# Nanobody mutations against the nickel metallochaperone HypA

The target is the hydrogenase maturation nickel metallochaperone HypA from the Patescibacteria group.

Target sequence: MHDLHLADKIIKQILEFGRQNNLQKIKSAYIKIGDIFEHGETISPENLQFNLIILSKATLAEGAKYEVEKMDNLGEYEIVEIEG

Starting nanobody, numbered sequentially along the chain: QVQLVESGGGSVQAGGSLRLSCAASGQTSSINSVGWFRQAPGKEREGVAALMIPLRLRYYADSVKGRFTVSLDNAKNTVYLQMNSLKPEDTALYYCAADTGDLLAGFNEELYDYWGQGTQVTVSA

Computed backbone of the complex, before any changes:
Amino acid sequence: MHDLHLADKIIKQILEFGRQNNLQKIKSAYIKIGDIFEHGETISPENLQFNLIILSKATLAEGAKYEVEKMDNLGEYEIVEIEG
Amino acid sequence: QVQLVESGGGSVQAGGSLRLSCAASGQTSSINSVGWFRQAPGKEREGVAALMIPLRLRYYADSVKGRFTVSLDNAKNTVYLQMNSLKPEDTALYYCAADTGDLLAGFNEELYDYWGQGTQVTVSA
């Protein structure tokens, strides 16, 4: 798994937001990802989505729908919206 | 220290639009979240929209989703609340608030360190 580190960072931020706002469930999250490199390759939106789904199991975010969109930024990502 | 001043409130008919402004001054680079809250007469204050700046995360109450949009103009140190398709139930005193801690505050009022005075929005049927 090439991009598990970024997915781990993002899920922790989503779960922290949920905890701080007393959400019972994270229904969805919309993420934009720029050119972020792990092990010499850019992280693809599909791989990030897959890893987010895996890391969500047994958490507030289990079953959440993730939408990941590419953006034209170097080294940046945004968690654009959370629904819960 | 941060100071917040809301503006843009007023009276509109249902279906109309307003844009509220929250102008920040002071140590504005320390602001991590801005939240919009509202309080209608006889009701508890509730979160409406919030912007968590480091992640560019926007969070909306279900009752306003699709109608309200929060945004930031960094050059002016101003956060906006664009309110479209206004309904009489949106009538309230609207406050902006800022969190300067490390936390992503959302609608958690206890995390907000600084509050504006409020601007009245009145929507007539």
């Amino acid at each position: 798994m090439h991009d598990l580190h970024l997915a781990d960072k993002i899920i922790k931020q989503i779960l922290e937001f949920g905890r701080q706002n007393n959400l019972q469930k994270i229904k969805s999250a919309y993420i934009k990802i720029g050119d972020i490199f792990e092990h010499g390759e850019t992280i693809s939106p599909e791989n990030l989505q897959f890893n987010l789904i895996i890391l969500s199991k047994a958490t507030l975010a289990e079953g959440a729908k993730y939408e990941v969109e590419k953006m034209d930024n170097l080294g940046e990502y945004e968690i654009v919206e959370i629904e819960g | 220290q941060v100071q917040l001043v809301e503006s843009g409130g007023g009276s509109v008919q249902a279906g109309g639009s307003l844009r509220l402004s929250c102008a920040a001054s002071g140590q504005t680079s320390s602001i991590n979240s801005v939240g919009w809250f509202r309080q209608a007469p006889g009701k508890e204050r509730e979160g409406v929209a919030a912007l968590m700046i480091p992640l560019r995360l926007r969070y909306y109450a279900d009752s306003v989703k699709g109608r309200f949009t929060v945004s930031l103009d960094n050059a002016k140190n101003t956060v906006y609340l664009q309110m479209n398709s206004l309904k009489p139930e949106d009538t309230a005193l609207y406050y902006c608030a800022a969190d300067t801690g490390d936390l992503l505050a959302g609608f958690n009022e206890e995390l907000y360190d600084y509050w504006g005075q409020g601007t009245q929005v009145t929507v007539s049927a």

Nothing here is measured in a lab: every structure and every effect is a computed prediction.

## Trial 1: L55R+R56Q+L103T+L104M

With L55R+R56Q in CDR2 and L103T+L104M in CDR3, the modelled interface improves. The binder's L55 lies against Q13 on a target helix. R55 instead lies along the target's Y77 and I79, forms a salt bridge with E76 and hydrogen-bonds to the Y77 backbone, while keeping the backbone hydrogen bond to I79. Q56 still touches the target's E78 but gives up the salt bridge.

In CDR3, T103 loses the leucine's contact with the target's Q20, while the flexible M104 reaches Q13 as well as F17. The gain cannot be assigned to any one mutation, and all four enter the running best.

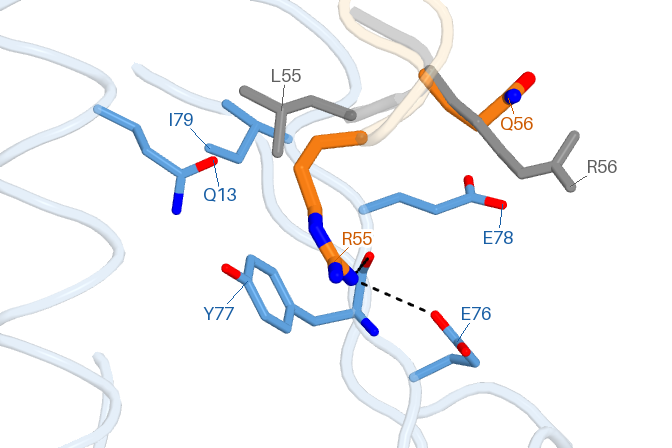
L55R+R56Q near the target's Q13 and E76 to I79, with old side chains gray, new ones orange and target residues blue. In every panel, a dashed line is a polar contact in that particular model; the text counts only contacts that most of the models share.

## Trial 2: R55M+A105V+G106A+F107L

R55M+A105V+G106A+F107L is predicted to be severely damaging. The variant has no reliable pose, so there are no new contacts to read. Methionine cannot make R55's salt bridge to the target's E76. The other mutations alter a CDR3 stretch where A105 and G106 graze the target's N21 and the F107 backbone hydrogen-bonds to it, so added bulk may crowd that turn. The running best stands.

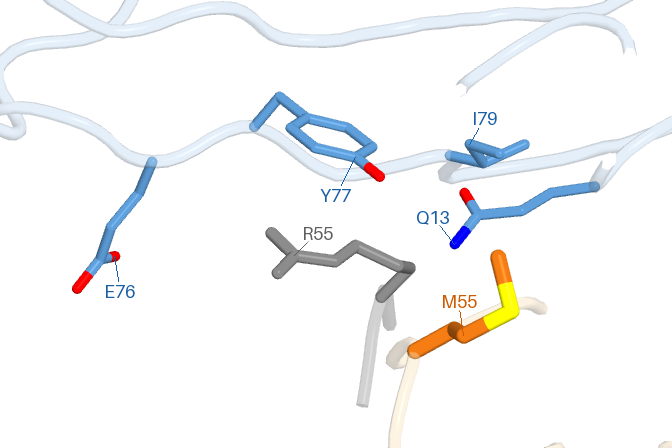
R55M beside the target's Q13, E76, Y77 and I79.

## Trial 3: M52Y+D99H

Predicted binding is stronger with M52Y+D99H. Neither new side chain holds a steady contact with the target, and Y52 actually gives up the methionine's contact with the target's F17. The gains lie elsewhere in the binder: T103 settles against the target's Q20, and N108 adds a hydrogen bond to it. An indirect effect on the shape of CDR3 is plausible, though the contacts do not establish a cause. Both mutations are carried forward.

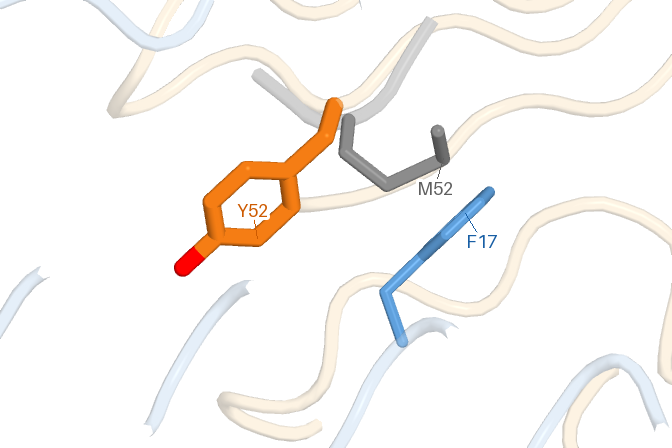
M52Y and the target's F17.

## Trial 4: Q56R+L57F

Computed binding goes up with Q56R+L57F. The restored R56 regains its salt bridge to the target's E78. F57 touches the same target residues as the leucine, F17, I79, E81 and I82, and its larger ring probably fills this mostly hydrophobic site between helix and strand more completely.

The binder's M104 also reaches the target's I79. Together these changes appear to outweigh the loss of backbone hydrogen bonds from binder 57 and 58 to the target's I79 and V80, and of T103's contact with Q20. This becomes the running best.

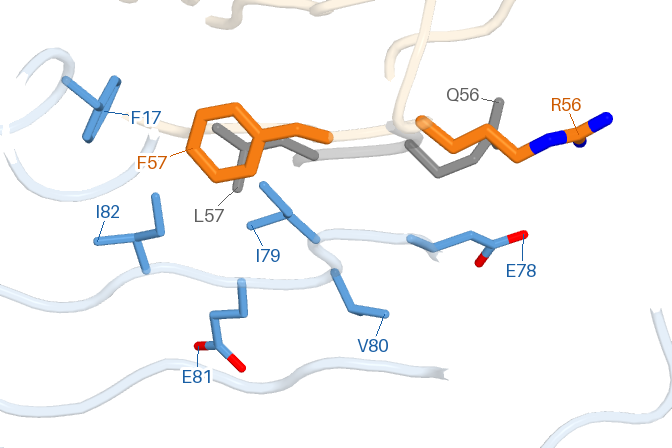
Q56R+L57F among the target's F17 and E78 to I82.

## Trial 5: R55F+T103S

The R55F+T103S variant is expected to be a weaker binder. F55 touches the target's Q13, Y77, E78 and I79, but the salt bridge to E76 and the hydrogen bonds to the Y77 and I79 backbones disappear. The binder's R56 also stops lying against E78, although F57 gains V80. The ring may be disturbing how CDR2 sits on the strand. Position 103 only skims the target with either side chain. Neither mutation is kept.

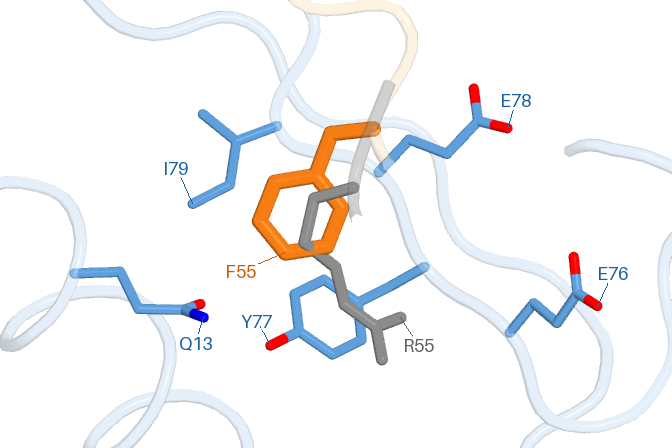
R55F with the target's Q13 and E76 to I79.

## Trial 6: R55L+R58H

R55L+R58H is predicted to be advantageous. L55 cannot make arginine's polar contacts, but it keeps the packing against the target's Y77 and I79 and the backbone hydrogen bond to I79. Where R58 only brushes the target's V80, H58 pairs with it backbone to backbone. The binder's M104 lets go of I79.

The E76 salt bridge is therefore dispensable in this setting, and a good fit along the strand may count for more. The pair joins the running best.

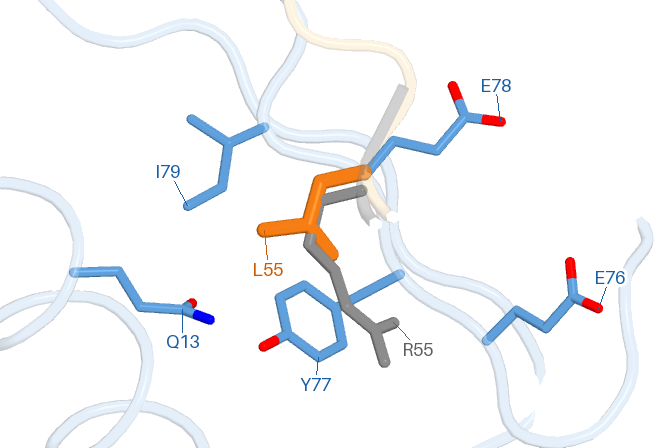
R55L next to the target's Q13 and E76 to I79.

## Trial 7: F57L+M104L

The modelled interface deteriorates sharply with F57L+M104L, and no dependable pose emerges. In the running best, both F57 and M104 lean on the target's F17, one from each loop. Both leucines are present in the starting design, so leucine can fit at either place, but the later mutations may rely on the ring and the longer methionine. The variant is dropped.

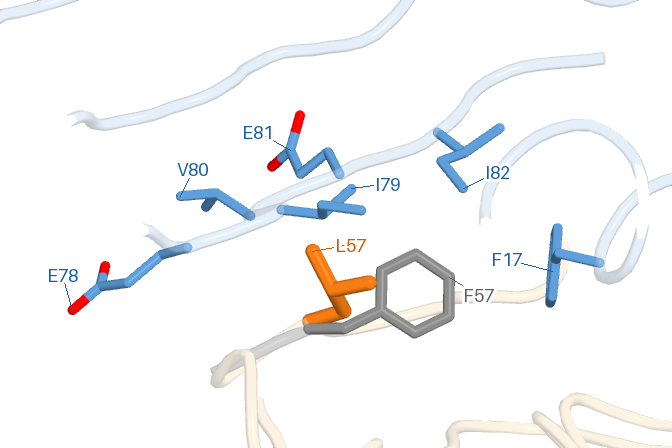
F57L overlaid on the earlier design's pose, with the target's F17 and E78 to I82.

## Trial 8: L55M+F57L+H58R+A105V

Computed binding goes far down with L55M+F57L+H58R+A105V. M55 keeps the target's Y77 but loses both the packing and the backbone hydrogen bond with I79. L57, R58 and V105 retain their predecessors' partners, including the backbone bonds to the target's V80 and N21. Elsewhere, the binder's L111 leaves Q20, and framework K65 gains a salt bridge to E81. A looser hold on I79 and a smaller side chain at 57 are both plausible costs. The running best is unchanged.

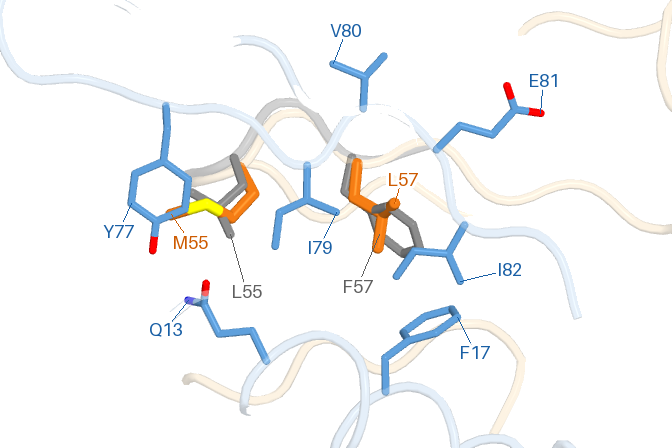
L55M+F57L with the target's Q13, F17, Y77 and I79 to I82.

## Trial 9: L55F+L111T

Predicted binding is much weaker with L55F+L111T, and the binder cannot be placed with confidence. Phenylalanine at 55 may again disturb the pairing with the target's I79, as it seems to in trial 5. In CDR3, threonine shortens a side chain that rests on the target's Q20. Either could be responsible, and neither is retained.

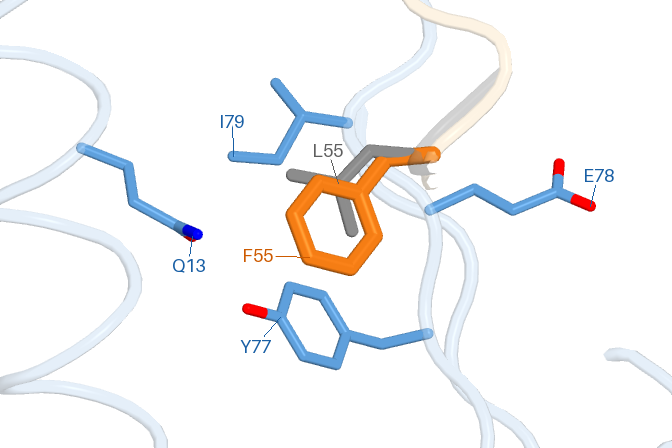
L55F superimposed on the earlier design's pose, near the target's Q13 and Y77 to I79.

## Trial 10: L55T+R56N+H58L+F107H

L55T+R56N+H58L+F107H is expected to give a far weaker binder. Much of the interface survives: T55 keeps the target's Y77 and I79 and adds E78, N56 still touches E78, and H107 keeps the backbone hydrogen bond to N21. The binder's M104 even regains I79.

The clear loss is at L58, which no longer pairs with the target's V80 backbone. That bond is also absent after the favorable trial 4, so it hardly explains so large a drop alone. The variant is set aside.

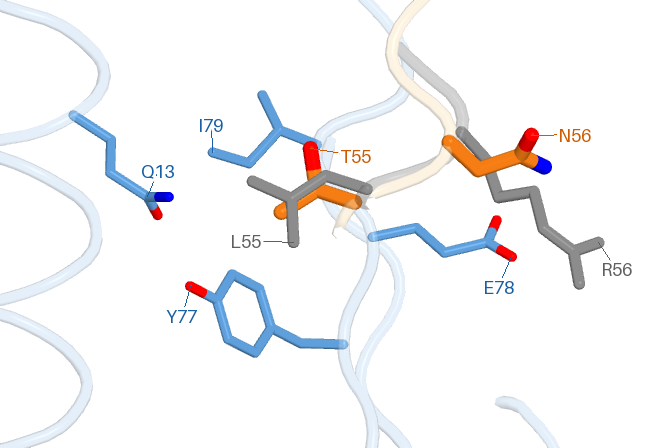
L55T+R56N beside the target's Q13 and Y77 to I79.

## Trial 11: F57L+H58R

With F57L+H58R, the modelled interface deteriorates badly. L57 keeps the target's F17, I79 and I82 but loses E81. R58 keeps the backbone pairing with V80 and adds another hydrogen bond to it, while the binder's Y60 and M104 pick up E81 and E16.

However, A105 loses its hydrogen bond to the target's N21, and L111 comes off Q20. These CDR2 mutations seem to shift the binder enough to loosen CDR3, and the new contacts do not compensate. F57 and H58 stay.

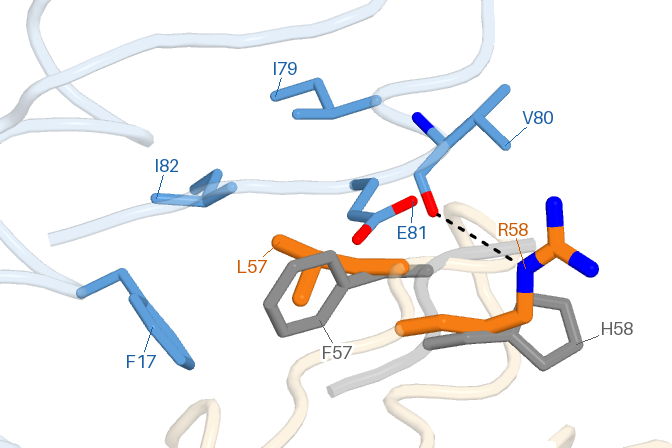
F57L+H58R against the target's F17 and I79 to I82.

## Trial 12: L55F+F57N

L55F+F57N is predicted to be highly damaging, leaving no trustworthy pose. A small polar asparagine is chemically a poor match for the target's F17, I79 and I82, which surround the binder's F57. It arrives with F55, already part of two unfavorable variants, so the cost cannot be divided between them. The running best holds.

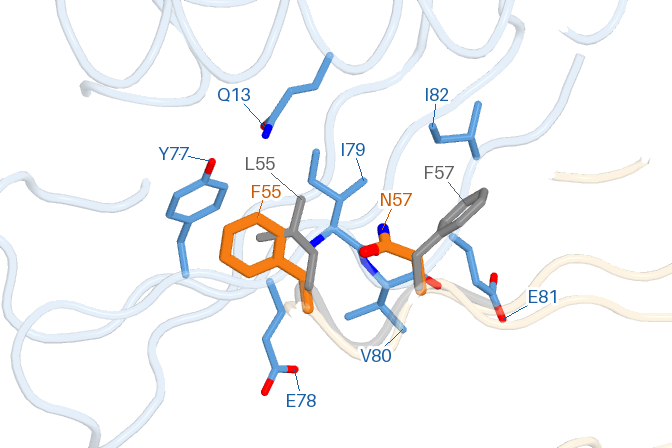
L55F+F57N laid onto the earlier design's pose, with the target's Q13 and Y77 to I82.

## Trial 13: L55R+Y59R

Computed binding drops steeply with L55R+Y59R, and the binder docks in a different way. R55 now touches the target's Y30 and forms salt bridges with E67 and E81. R59 lies against P45 and E46, pairing its charge with the latter.

Since R55 suits the original site in earlier designs, the likelier cause is losing the binder's Y59 ring from the target's F17. Extra positive charge may also favor other acidic patches. Both mutations are discarded.

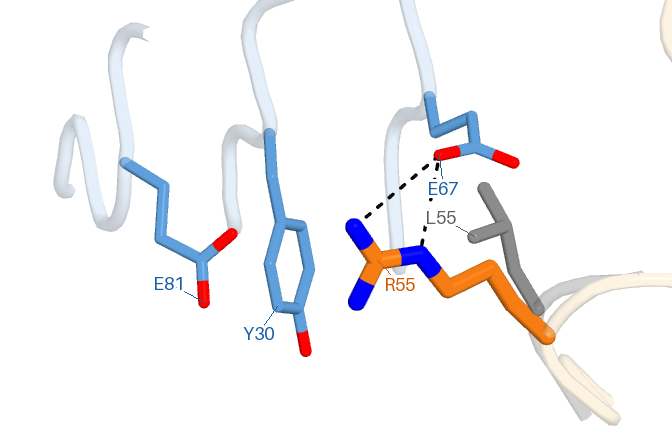
L55R near the target's Y30, E67 and E81, with the old binder laid onto the variant's pose.

## Trial 14: R56Y+G106K

The R56Y+G106K variant is expected to be a much weaker binder, and its placement is uncertain. Tyrosine removes the positive charge beside the target's E78. Lysine puts a long side chain where the binder's G106 passes close to the target's F17 and N21, and there may be no room for it. Neither is adopted.

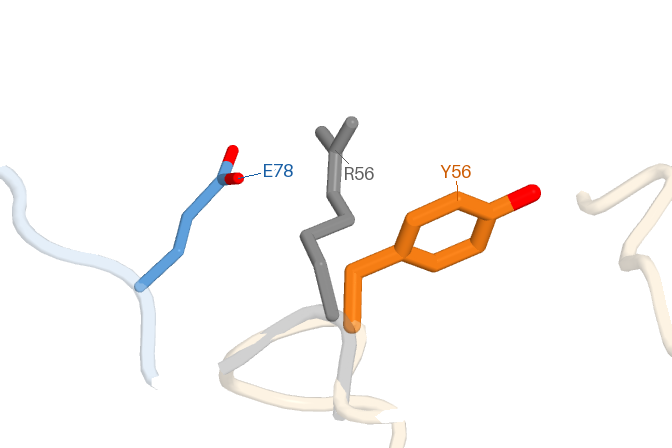
R56Y beside the target's E78, overlaid on the earlier design's pose.

## Trial 15: L55H+F57K

Predicted binding is far weaker with L55H+F57K, again without a credible pose. Both mutations put polar side chains where hydrophobic ones cover the target's I79. Lysine might reach E81, but burying its charge among F17, I79 and I82 would probably be costly. The running best remains in place.

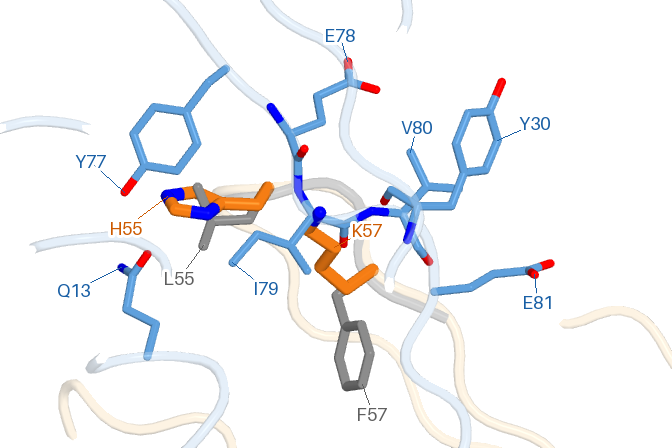
L55H+F57K set on the earlier design's pose, with the target's Q13, Y30 and Y77 to E81.

## Trial 16: F57I+N108I

F57I+N108I sends computed binding sharply down, with no settled docking to inspect. Isoleucine keeps position 57 hydrophobic but is smaller and branched close to the backbone. At 108, it removes the amide of a residue that hydrogen-bonds to both the backbone and side chain of the target's Q20. Both loops may therefore lose an anchor, and the pair is not kept.

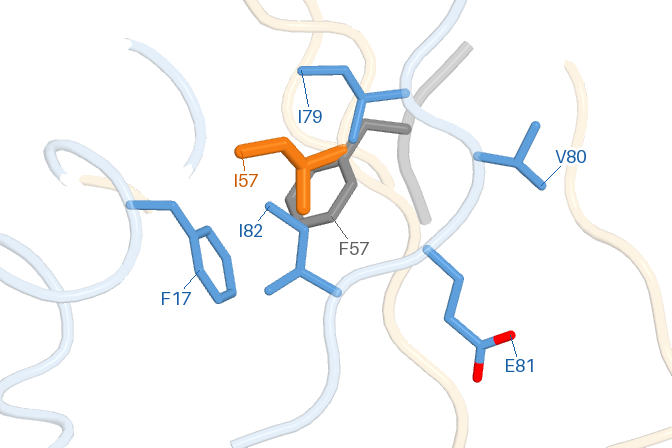
F57I among the target's F17 and I79 to I82.

## Trial 17: R56T+G106Q

R56T+G106Q is predicted to be very damaging, and no convincing pose is found. Threonine offers the target's E78 a shorter, uncharged neighbor. Glutamine at 106, like alanine and lysine before it, comes with a lost pose. This suggests that the CDR3 turn needs glycine's small size or backbone freedom, although 106 never changes alone. The running best is retained.

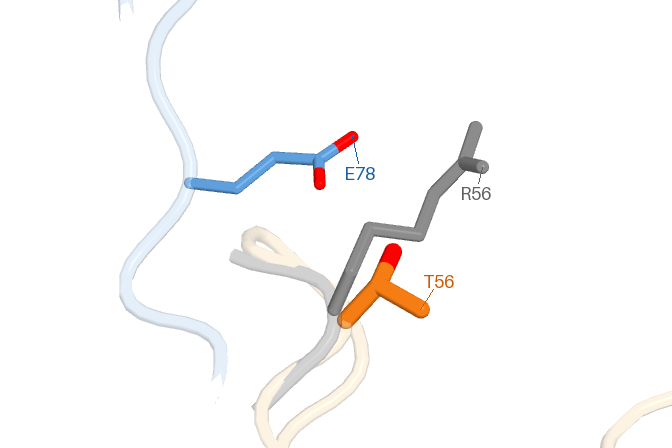
R56T by the target's E78, superimposed on the earlier design's pose.

## Trial 18: R56T+F57L

The modelled interface deteriorates with R56T+F57L, though less drastically. T56 still touches the target's E78, while L57 loses E81 and the binder's A105 loses its bond to N21, as in trial 11. New hydrogen bonds from H58 to the V80 and I82 backbones, and a contact from Y60 to E81, do not make up the difference. Because T56 permits a pose here, G106Q becomes the stronger suspect in trial 17. This variant is also left behind.

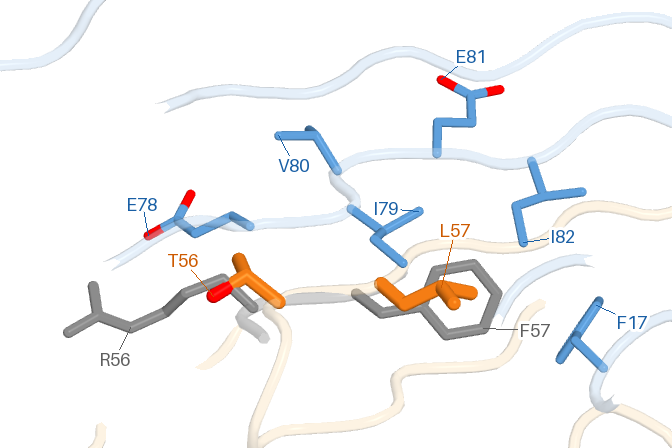
R56T+F57L with the target's F17 and E78 to I82.

## What the target wants from a binder

The best design overall comes from trial 6 and differs from the start by M52Y+L57F+R58H+D99H+L103T+L104M. Its interface is modelled with confidence, and its predicted binding is much stronger than the starting nanobody's.

Final sequence: QVQLVESGGGSVQAGGSLRLSCAASGQTSSINSVGWFRQAPGKEREGVAALYIPLRFHYYADSVKGRFTVSLDNAKNTVYLQMNSLKPEDTALYYCAAHTGDTMAGFNEELYDYWGQGTQVTVSA

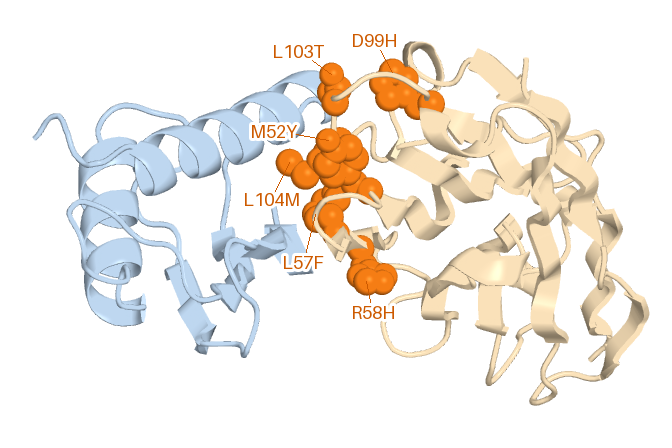
The final complex, with the target pale blue, the binder pale orange and side chains that differ from the start as orange spheres.

The predictions favor a binder that pairs CDR2 with the target's strand while CDR3 holds the helix around Q20 and N21. Along the strand, they favor leucine or arginine at 55, lying on Y77 and bonding to the I79 backbone, arginine at 56 beside E78, and histidine at 58 pairing with V80. Framework K65 adds a salt bridge to E83.

Between strand and helix, the target's F17, I79 and I82 call for hydrophobic cover, supplied by the binder's F57, Y59 and M104. Every variant that replaces F57 fares worse, although each carries another mutation too. In CDR3, the favored arrangement has glycine at 106, the backbones of 105 and 107 bonding to N21, and the N108 amide bonding to Q20, with T103 and L111 alongside. Y52 and H99 help as a pair without steadily touching the target.

The changes to avoid, as far as these combined mutations show, are smaller or polar residues at 57, a ring at 55, any side chain at 106, and loss of Y59 or N108. Extra salt bridges or hydrogen bonds alone do not assure stronger predicted binding, particularly when CDR3 loosens its hold on the helix.